# A nanobody for RimI: fitting one loop to a surface of rings and charges

The target is the ribosomal protein S18 acetylase RimI from Arthrobacter, an enzyme that acetylates the start of a ribosomal protein. The binder is a nanobody of 120 residues. Both chains are numbered sequentially from the first residue shown, so binder numbers don't follow an antibody scheme.

Target sequence: MTFTLRTATPEDAETLPRLHLAAWKESYGHLLPKEFFETREATMDESVERHRKALAGAYQPVLAHDNAGELVGMAFAAPSRDDDAPCSLELQMIYALRRVHGTGVGQALLDAVIGKDEAYLWVLEDNPRAQAFYRRNGFVPDGRRELLPPEWEELPEIRMVRPAVGG

Starting binder: QVQLQESGGGLVQPGGSLRLSCTASESSSRILGRGWYRQISGKERELVARIESGSDSTDYSDSVKGRFTITRDNTKNTVYLQMNSLKRGDTAVYYCNAWEIRAFFMYDIWGQGTQVTVSS

Co-folded model of the target and the binder:
């Protein structure tokens, strides 16, 4: 499968939140109630406008499109200012639709947003596929574990950290 | 976890001014934007003003344009809503909001709300 990468612009505001919802349903649909997804579908117009404004600012994820021009994945990393951050760069989002898994798109997205830099992330504890991908890329749990808020069923998340890859 | 605290609400006469403040308990690079919403009695919560992280890009509902101004002081983790030329129709509970990425999800964080009453 061939895919292309580019940085998002405000013109992507119509498709990006739809990609988010689709990817979340694929990965977490069995962990979250139907109402979680129904609410986000019902408020899509507001989500589009929020994305349009954010994409005009510092939120500029890298997007992956397939040969047909369909949006299939994204990643976003940013400097962390959290007091307890293990390093300065956080991978805040990365996902791809199931139909492009195993094609190299996830790896290309990761490399585009963090390169060889030291980085950390938070991932759901009950996501072994994502954790396996991060482990192959040098991420290791650092012992931090937190619960998401009650409206997200208090799902547990763990932090994983990767050292810089030889310079 | 980031928590938001509003202040500055109260009673004011038509034509008057108020300034609302919303202080975040901590800064976070995962916050994409801050904002103010309001709930007029008997109606759904509605956007009032929004300011994006990393830029000064702002957005206002049509009903407040030219009268309200949102600003940000990053050194205090605080967002302000300056409300001028207040009208009786601005009476509402005002909620501050942050829109944040966590665990690959996008979340709304809400304050507890502060009452603004415009009455003579």
């Amino acid at each position: 499968m061939t895919f292309t990468l580019r940085t998002a612009t405000p013109e992507d505001a119509e498709t990006l939140p739809r990609l988010h919802l689709a990817a979340w349903k694929e990965s977490y649909g069995h962990l979250l109630p139907k109402e979680f997804f129904e609410t986000r579908e019902a408020t899509m117009d507001e989500s589009v406008e929020r994305h349009r404004k954010a994409l005009a600012g510092a939120y500029q994820p890298v997007l992956a499109h397939d040969n047909a021009g369909e949006l299939v994945g994204m990643a976003f990393a940013a400097p962390s200012r959290d007091d307890d951050a293990p390093c300065s760069l956080e991978l805040q989002m990365i996902y791809a639709l199931r139909r492009v898994h195993g094609t190299g798109v996830g790896q290309a997205l990761l490399d585009a947003v963090i390169g060889k830099d030291e980085a950390y992330l938070w991932v759901l504890e009950d996501n072994p596929r994502a954790q396996a991908f991060y482990r192959r890329n040098g991420f290791v749990p650092d012992g931090r574990r937190e619960l998401l808020p009650p409206e997200w069923e208090e799902l547990p998340e763990i932090r994983m950290v990767r050292p810089a890859v030889g310079g | 976890q980031v928590q938001l605290q509003e202040s500055g609400g109260g009673l004011v006469q038509p034509g008057g001014s108020l300034r609302l403040s919303c202080t975040a308990s901590e800064s976070s690079s995962r916050i994409l934007g801050r904002g103010w919403y309001r709930q007029i009695s008997g109606k759904e919560r509605e956007l009032v003003a929004r300011i994006e992280s990393g830029s000064d890009s702002t957005d206002y509902s049509d009903s407040v344009k030219g009268r309200f101004t949102i600003t940000r002081d990053n050194t205090k983790n605080t967002v302000y809503l300056q409300m001028n030329s207040l009208k009786r129709g601005d009476t509402a509970v005002y909620y501050c909001n942050a829109w944040e990425i966590r665990a690959f999800f996008m979340y709304d964080i809400w304050g507890q709300g502060t009452q603004v009453t415009v009455s003579s």

This site poses a mixed chemical problem. The target offers a greasy, ring-rich surface built from W24, Y28, Y59, F76, M93, Y95 and W152. Charged residues crowd around it: R50, K53 and R81 are basic, while E46, D82, E90, E146 and E157 are acidic. A binder has to bury nonpolar side chains against the rings and still place the right charges at the rim.

The starting nanobody does most of this with CDR3, its longest loop. The binder's I101, F104, F105 and M106 cover the nonpolar surface, W99 lies against the target's R50 and H51, and R102 and D108 form salt bridges. CDR1 and CDR2 add contacts at the edges.

Every structure and every outcome below is computed by a model; nothing here is measured. Each design changes the baseline, meaning the best design so far, and replaces it only if it is predicted to do better.

## 1. M106F

Q: M106 sits in CDR3. Where does the M106F variant land relative to the running best?

A: Below it, by prediction, so the starting design remains the baseline. In the baseline, M106 nestles among the target's H20, H51, Y59 and M93. F106 instead meets R50 and H51, losing three of those four neighbors. Nearby, the binder's L32 lets go of Y59 and I101 lets go of Q92, while A103 and F104 gain contact with W24. A likely reason is size and shape: the rigid ring doesn't fit the space that flexible methionine fills in this form of the loop.

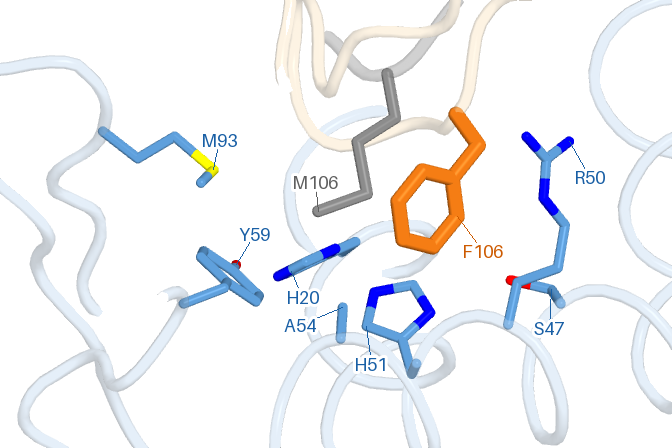
Close-up of M106F, with the old side chain in gray, the new one in orange, and the target's H20, R50, H51, Y59 and M93 among the residues in blue. In every panel, a dashed line is a polar contact in that particular model; the discussion ignores those that don't recur across predictions.

## 2. S27V, S29R, L32F and F104L

Q: Three of these substitutions fall in CDR1 and one, F104L, in CDR3. Do they strengthen or weaken the complex with the target?

A: They weaken it, and the predicted drop is large. The baseline is kept. In it, the S29 side chain hydrogen-bonds to the backbone of the target's P79, L32 rests on Y59, and F104 reaches Q92, M93, I94 and Y134 while its backbone bonds to W24. S27 makes only slight contact. The model can't place the new design reliably, so there are no new contacts to compare. Nor can the loss be assigned to any one of the four.

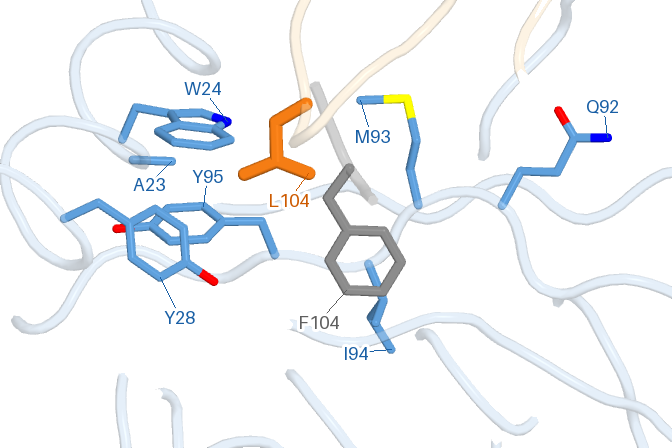
Close-up of F104L, with the target's W24, Q92, M93, I94 and Y95 among the residues drawn.

## 3. S27T and F105W

Q: Were the binder to carry S27T in CDR1 and F105W in CDR3, how would it fare against the target relative to the running best?

A: Likely much worse than the reference, which stays in place. S27 has little contact to lose. F105 is busier, sitting among the target's W24, Y28, L32, F36 and W152. The new design has no dependable pose, so its contacts can't be read. One plausible inference is that tryptophan, larger than phenylalanine, is too big for an already crowded spot, although the two substitutions are not tested apart.

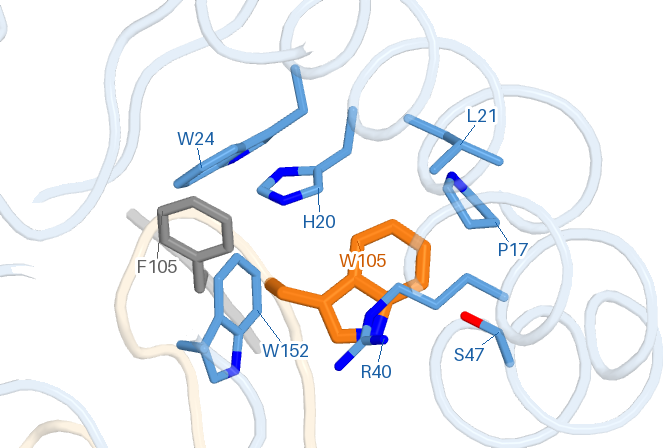
Close-up of F105W, with the target's H20, W24, R40 and W152 among the residues drawn.

## 4. W99Q

Q: Tell me plainly whether W99Q, a single CDR3 substitution, helps or harms the binder's binding.

A: It harms it badly, according to the model, and the baseline is unchanged. W99 lays its large ring system against the target's R50 and H51. Glutamine is smaller, polar and has no ring, and with it the complex loses any trustworthy pose. Because this substitution is alone, the loss belongs to it. The probable cause is the missing broad aromatic surface, which suits both a basic arginine and a histidine ring.

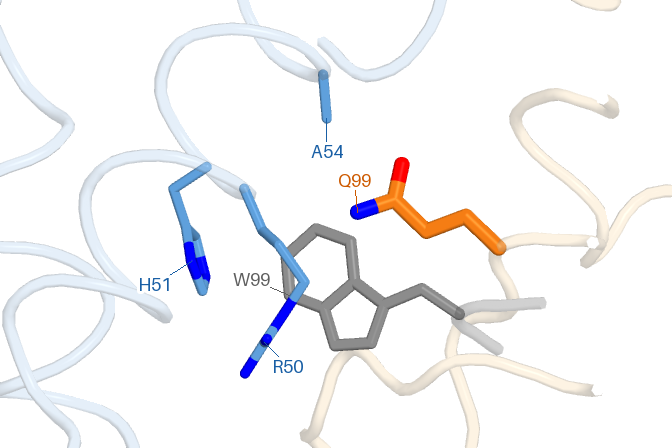
Close-up of W99Q, with the target's R50, H51 and A54.

## 5. A103S, F105G, M106F and Y107I

Q: These four substitutions rewrite a stretch of CDR3. Where does the variant that carries them all land relative to the running best?

A: Above it, by prediction, and it becomes the new baseline. The binder shifts on the target. S103 now hydrogen-bonds to the backbones of Q92 and W122, where A103 had only touched L148. G105 gives up the ring but gains a backbone hydrogen bond to Y95. F106 meets H20, H51, Y59 and M93, the same four residues that M106 touched, and I107 covers P149 and W152. The unchanged F104 moves onto W24, Y28 and L124. Perhaps removing the bulk at 105 makes room for the other rings, but the four changes arrive together and none can claim the gain.

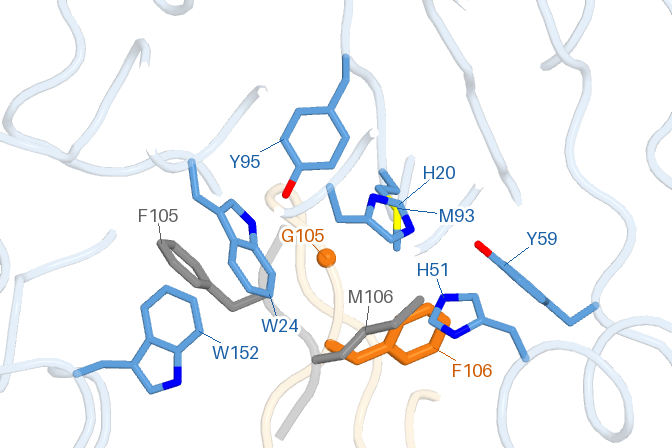
Close-up of M106F and F105G, with the target's H20, W24, H51, Y59, M93, Y95 and W152.

## 6. R102F

Q: R102 is another CDR3 residue. Does R102F strengthen or weaken the complex with the target?

A: It is expected to weaken it, so the baseline holds. R102 forms a salt bridge with the target's E157; F102 leaves that acid and rests on L148. Other contacts go too, including the binder's D59 salt bridge with K53 and the S29 backbone hydrogen bond to D82. The likely trouble is that a large nonpolar ring is a poor match for an acidic neighbor, and one greasy contact doesn't make up for it.

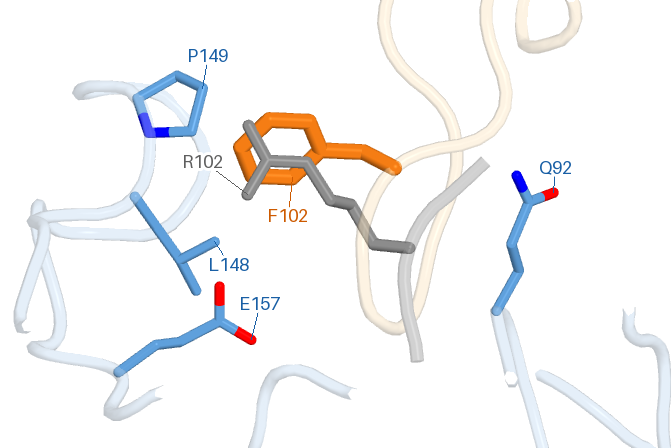
Close-up of R102F, with the target's Q92, L148, P149 and E157.

## 7. R30K and E100A

Q: Were the binder to carry R30K in CDR1 and E100A in CDR3, how would it fare against the target relative to the running best?

A: Likely worse than the reference, which carries on. In the baseline, R30 forms salt bridges with the target's D82 and E90. K30 keeps its positive charge but pairs only with E90. Residue 100 has no steady contact with the target before or after. The contacts are thinner at position 30, yet they don't clearly explain the drop, and the two substitutions aren't separated.

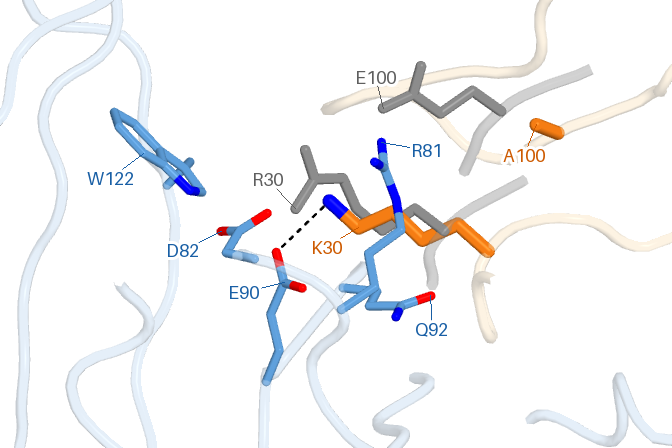
Close-up of R30K and E100A, with the target's R81, D82, E90, Q92 and W122.

## 8. S103G and F104D

Q: Tell me plainly whether S103G and F104D, side by side in CDR3, help or harm the binder's binding.

A: They harm it, and the computed loss is large; the baseline is retained. G103 loses the hydrogen bonds that S103 makes to the backbones of Q92 and W122. At 104, phenylalanine had been surrounded by the target's W24, Y28, Y95, L124, L148 and W152. D104 keeps a backbone hydrogen bond to W24 and adds a bond to Y28, but contacts far less of that surface. A negative charge probably sits poorly among so many nonpolar neighbors, though the loss of S103 may also contribute.

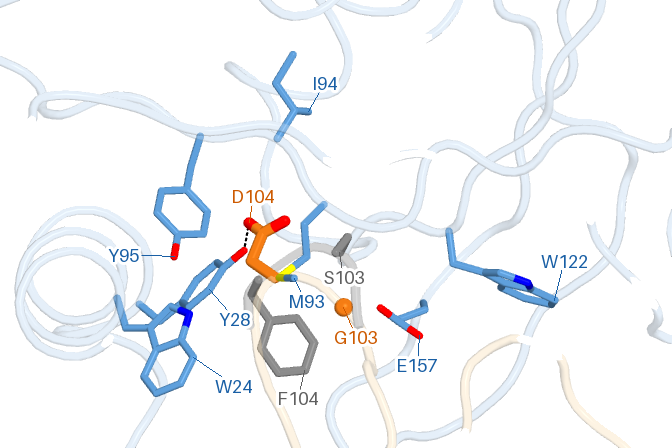
Close-up of F104D and S103G, with the target's W24, Y28, Y95, W122 and E157 among the residues drawn.

## 9. R30S, I101P, S103A and I107V

Q: One substitution here is in CDR1 and the other three are in CDR3. Where does this variant land relative to the running best?

A: Far below it, in the model's estimate, and the baseline stands. The residues being replaced all do something: R30 pairs with the target's D82 and E90, I101 fills a space between Y59, F76, Q92 and M93, S103 hydrogen-bonds to Q92 and W122, and I107 covers P149 and W152. The altered binder has no settled position on the target, so the contacts can't show which change matters most.

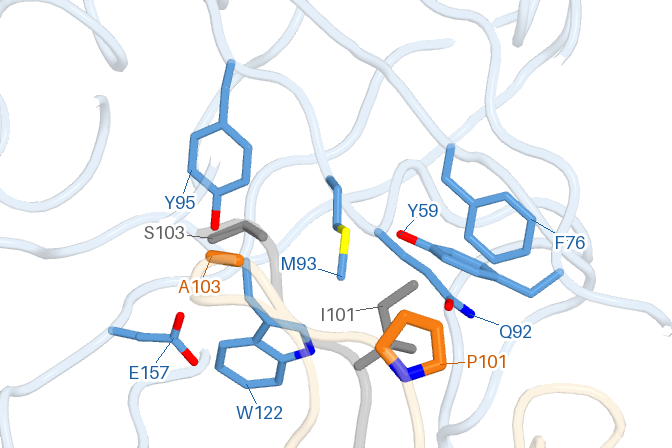
Close-up of I101P and S103A, with the target's Y59, F76, Q92, M93 and W122 among the residues drawn.

## 10. S29G, F104I, G105L and F106W

Q: Do S29G in CDR1 and F104I, G105L and F106W in CDR3 strengthen or weaken the complex with the target?

A: They weaken it greatly, by prediction, leaving the baseline as it was. G29 drops the S29 hydrogen bonds to D82. I104 touches Y28 and Y95 but no longer W24, L124, L148 or W152 with its side chain. L105 takes up some of that surface, at the cost of the G105 backbone bond to Y95. W106 reaches W24, R50 and H51 but leaves H20, Y59 and M93. The extra bulk at 105 and 106 may push the loop out of its fit, but the design doesn't isolate it.

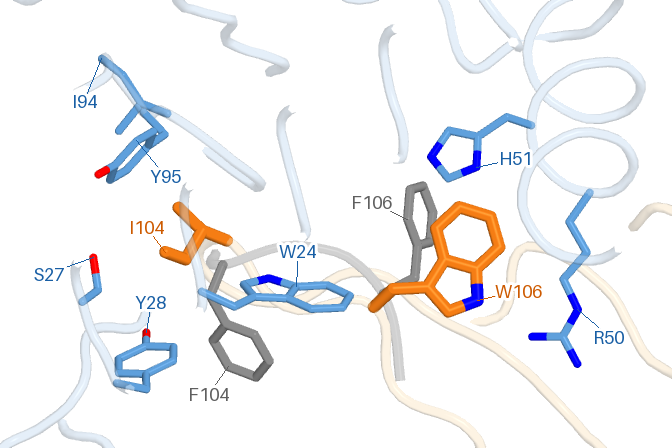
Close-up of F104I and F106W, with the target's W24, Y28, R50, H51 and Y95 among the residues drawn.

## 11. R30G and R102W

Q: Were the binder to carry R30G in CDR1 and R102W in CDR3, how would it fare against the target relative to the running best?

A: Likely far worse than the reference, which is kept. G30 has no side chain to pair with D82 and E90, and only grazes R81. W102 rests on L148 and P149 and gives up the salt bridge with E157. S103 also loses its backbone hydrogen bond with Q92. As with R102F, a plausible reading is that a bulky nonpolar ring suits this acidic spot poorly, though here the change at 30 is mixed in.

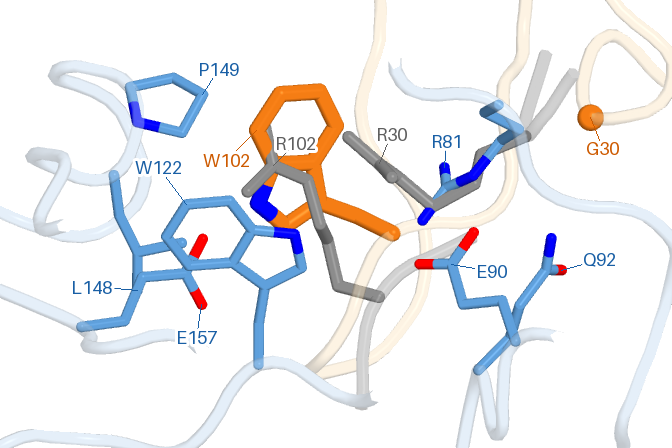
Close-up of R102W and R30G, with the target's R81, E90, L148, P149 and E157 among the residues drawn.

## 12. F106V

Q: Tell me plainly whether F106V, a lone CDR3 substitution, helps or harms the binder's binding.

A: It harms it severely, the model predicts, and the baseline doesn't change. F106 fills the space between the target's H20, H51, Y59 and M93. With V106 the model finds no position it can trust. Valine is nonpolar too, so polarity is not the issue; more likely it is too small, and lacks the ring, to cover those four residues.

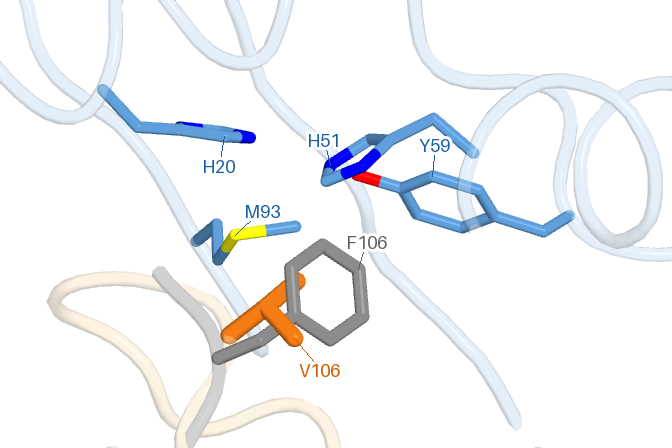
Close-up of F106V, with the target's H20, H51, Y59 and M93.

## 13. R30K and F104P

Q: Where does the variant with R30K in CDR1 and F104P in CDR3 land relative to the running best?

A: Above it, by prediction, and it takes over as the baseline. P104 keeps both backbone hydrogen bonds, to the target's W24 and Y95, and still covers L148 and W152, while the ring's contacts with Y28 and L124 go. K30 pairs with D82 and lies along R81. Elsewhere, S103 gains contact with W122, and F106 with R50 and A54. Proline is compact and nonpolar, so it may suit this greasy spot without needing a large ring, but the gain belongs to the pair.

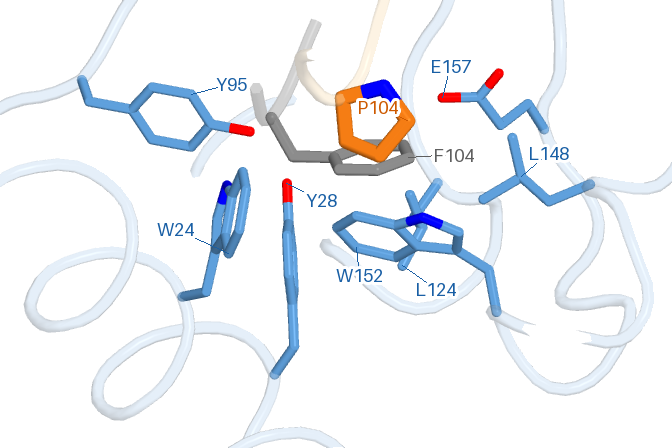
Close-up of F104P, with the target's W24, Y28, Y95, L148 and W152 among the residues drawn.

## 14. L32A

Q: L32 is in CDR1. Does L32A strengthen or weaken the complex with the target?

A: It does neither, as far as the model can tell, and the baseline stays. L32 makes only marginal contact with the target's R81, and A32 makes none that lasts. The binder's I101 also loses F76. Trimming a side chain that does so little probably costs little.

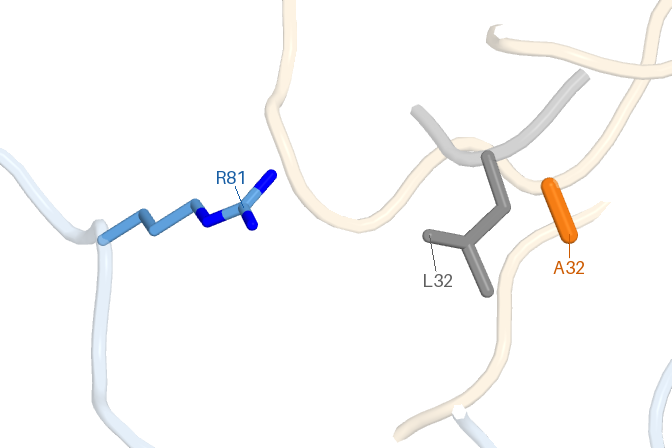
Close-up of L32A, with the target's R81.

## 15. L32W

Q: Were the binder to carry L32W, again in CDR1, how would it fare against the target relative to the running best?

A: Likely on par with the reference, so nothing is carried forward. W32 does find new neighbors in the target's A54, A58 and Y59, but F106 loses its contact with A54. The new contact may simply replace an old one, leaving no net gain.

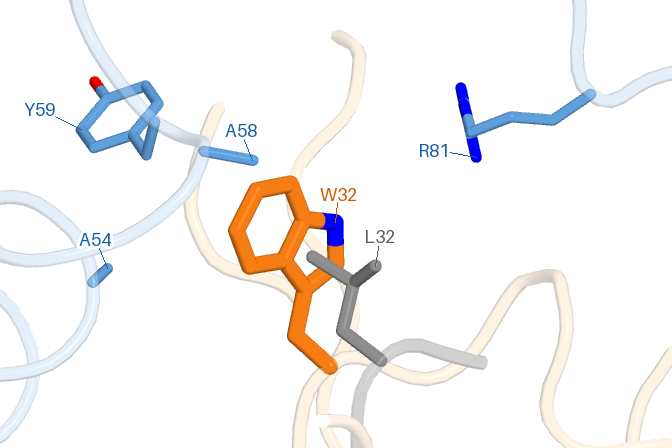
Close-up of L32W, with the target's A54, A58, Y59 and R81.

## 16. E52W, R102N, I107M and D108V

Q: Tell me plainly whether E52W in CDR2, with R102N, I107M and D108V in CDR3, helps or harms the binder's binding.

A: Neither, really, in the model's view, and the baseline remains. The binder shifts, and the contacts change a good deal. W52 covers the target's R50 and K53. N102 loses the salt bridge with E157, and V108 the one with R50, though V108 also removes a negative charge from beside E151. M107 keeps P149 and W152. K30 now pairs with E90, while Y37 leaves E46. Gains and losses seem to offset, and the contacts can't say how much each substitution contributes.

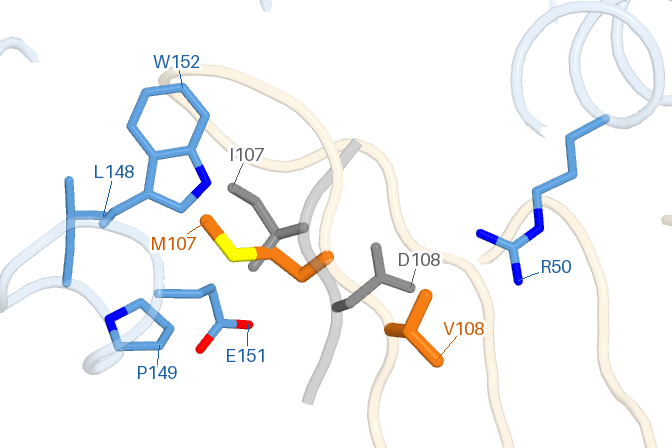
Close-up of I107M and D108V, with the target's R50, L148, P149, E151 and W152.

## 17. K30S

Q: Where does the K30S variant, a single change in CDR1, land relative to the running best?

A: Above it, by prediction, and it becomes the baseline. K30 has a salt bridge with the target's D82 but also lies against R81, which is positively charged as well. S30 gives up the salt bridge and keeps the contact with R81. L32 now reaches A54 and Y59, while F106 leaves R50 and A54 and S103 loses its backbone bond with Q92. A reasonable inference is that a small, uncharged side chain sits more easily beside R81.

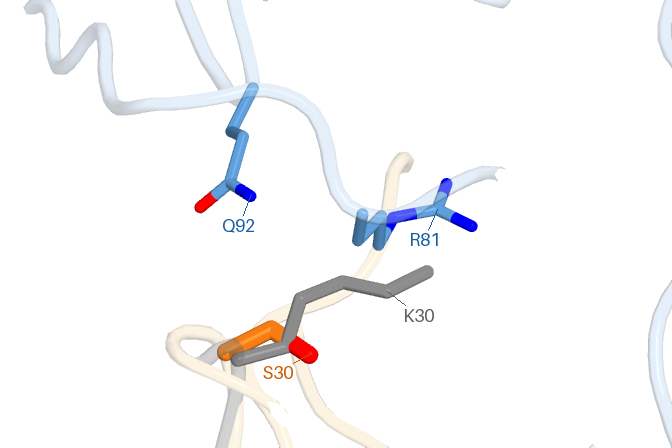
Close-up of K30S, with the old binder laid onto the new pose and the target's R81 and Q92 drawn.

## The overall best

The best design overall is the one that K30S produces. It is predicted to be far better than the starting binder, and differs from it by R30S, A103S, F104P, F105G, M106F and Y107I.

Final binder: QVQLQESGGGLVQPGGSLRLSCTASESSSSILGRGWYRQISGKERELVARIESGSDSTDYSDSVKGRFTITRDNTKNTVYLQMNSLKRGDTAVYYCNAWEIRSPGFIDIWGQGTQVTVSS

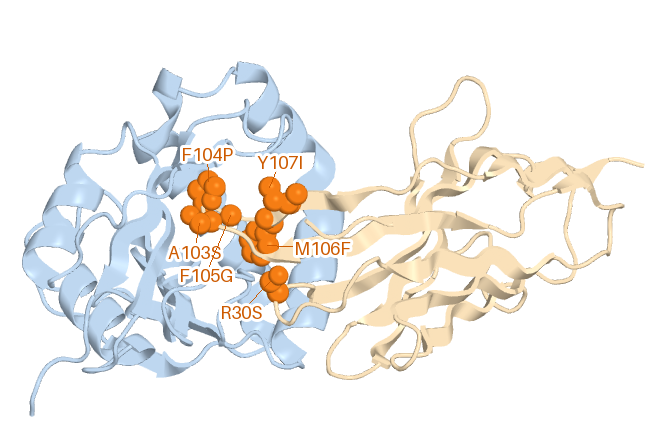
The whole final complex, with the target in pale blue, the binder in pale orange, and the side chains that differ from the start as orange spheres.

## What this target wants from a binder

The predictions favor a CDR3 that puts rings and compact nonpolar groups at the center and charges at the rim. Position 99 wants a broad aromatic side chain against the target's R50 and H51; glutamine alone is very costly. Position 106 wants phenylalanine among H20, H51, Y59 and M93, but only once the surrounding loop is reshaped. Valine there is far too little, and tryptophan appears only in a losing combination.

Position 104 should stay nonpolar and keep its backbone bond to W24. Proline does this in a winning pair, while aspartate belongs to a losing one. Glycine at 105 and serine at 103 arrive in a winning set, and every later replacement of either sits in a losing combination, so they look worth keeping. Isoleucine at 101 fills its nonpolar space well, and the only alternative tried, proline, fails in company.

At the rim, arginine at 102 answers the acids E146 and E157. Large rings there are best avoided, although asparagine is tolerated within a mixed design. Aspartate at 108 pairs with the target's R50, but its removal is also tolerated in that same design. Near R81, a small serine at 30 is favored over lysine in the final setting. Position 32 is forgiving, since alanine and tryptophan both leave the prediction about where it was.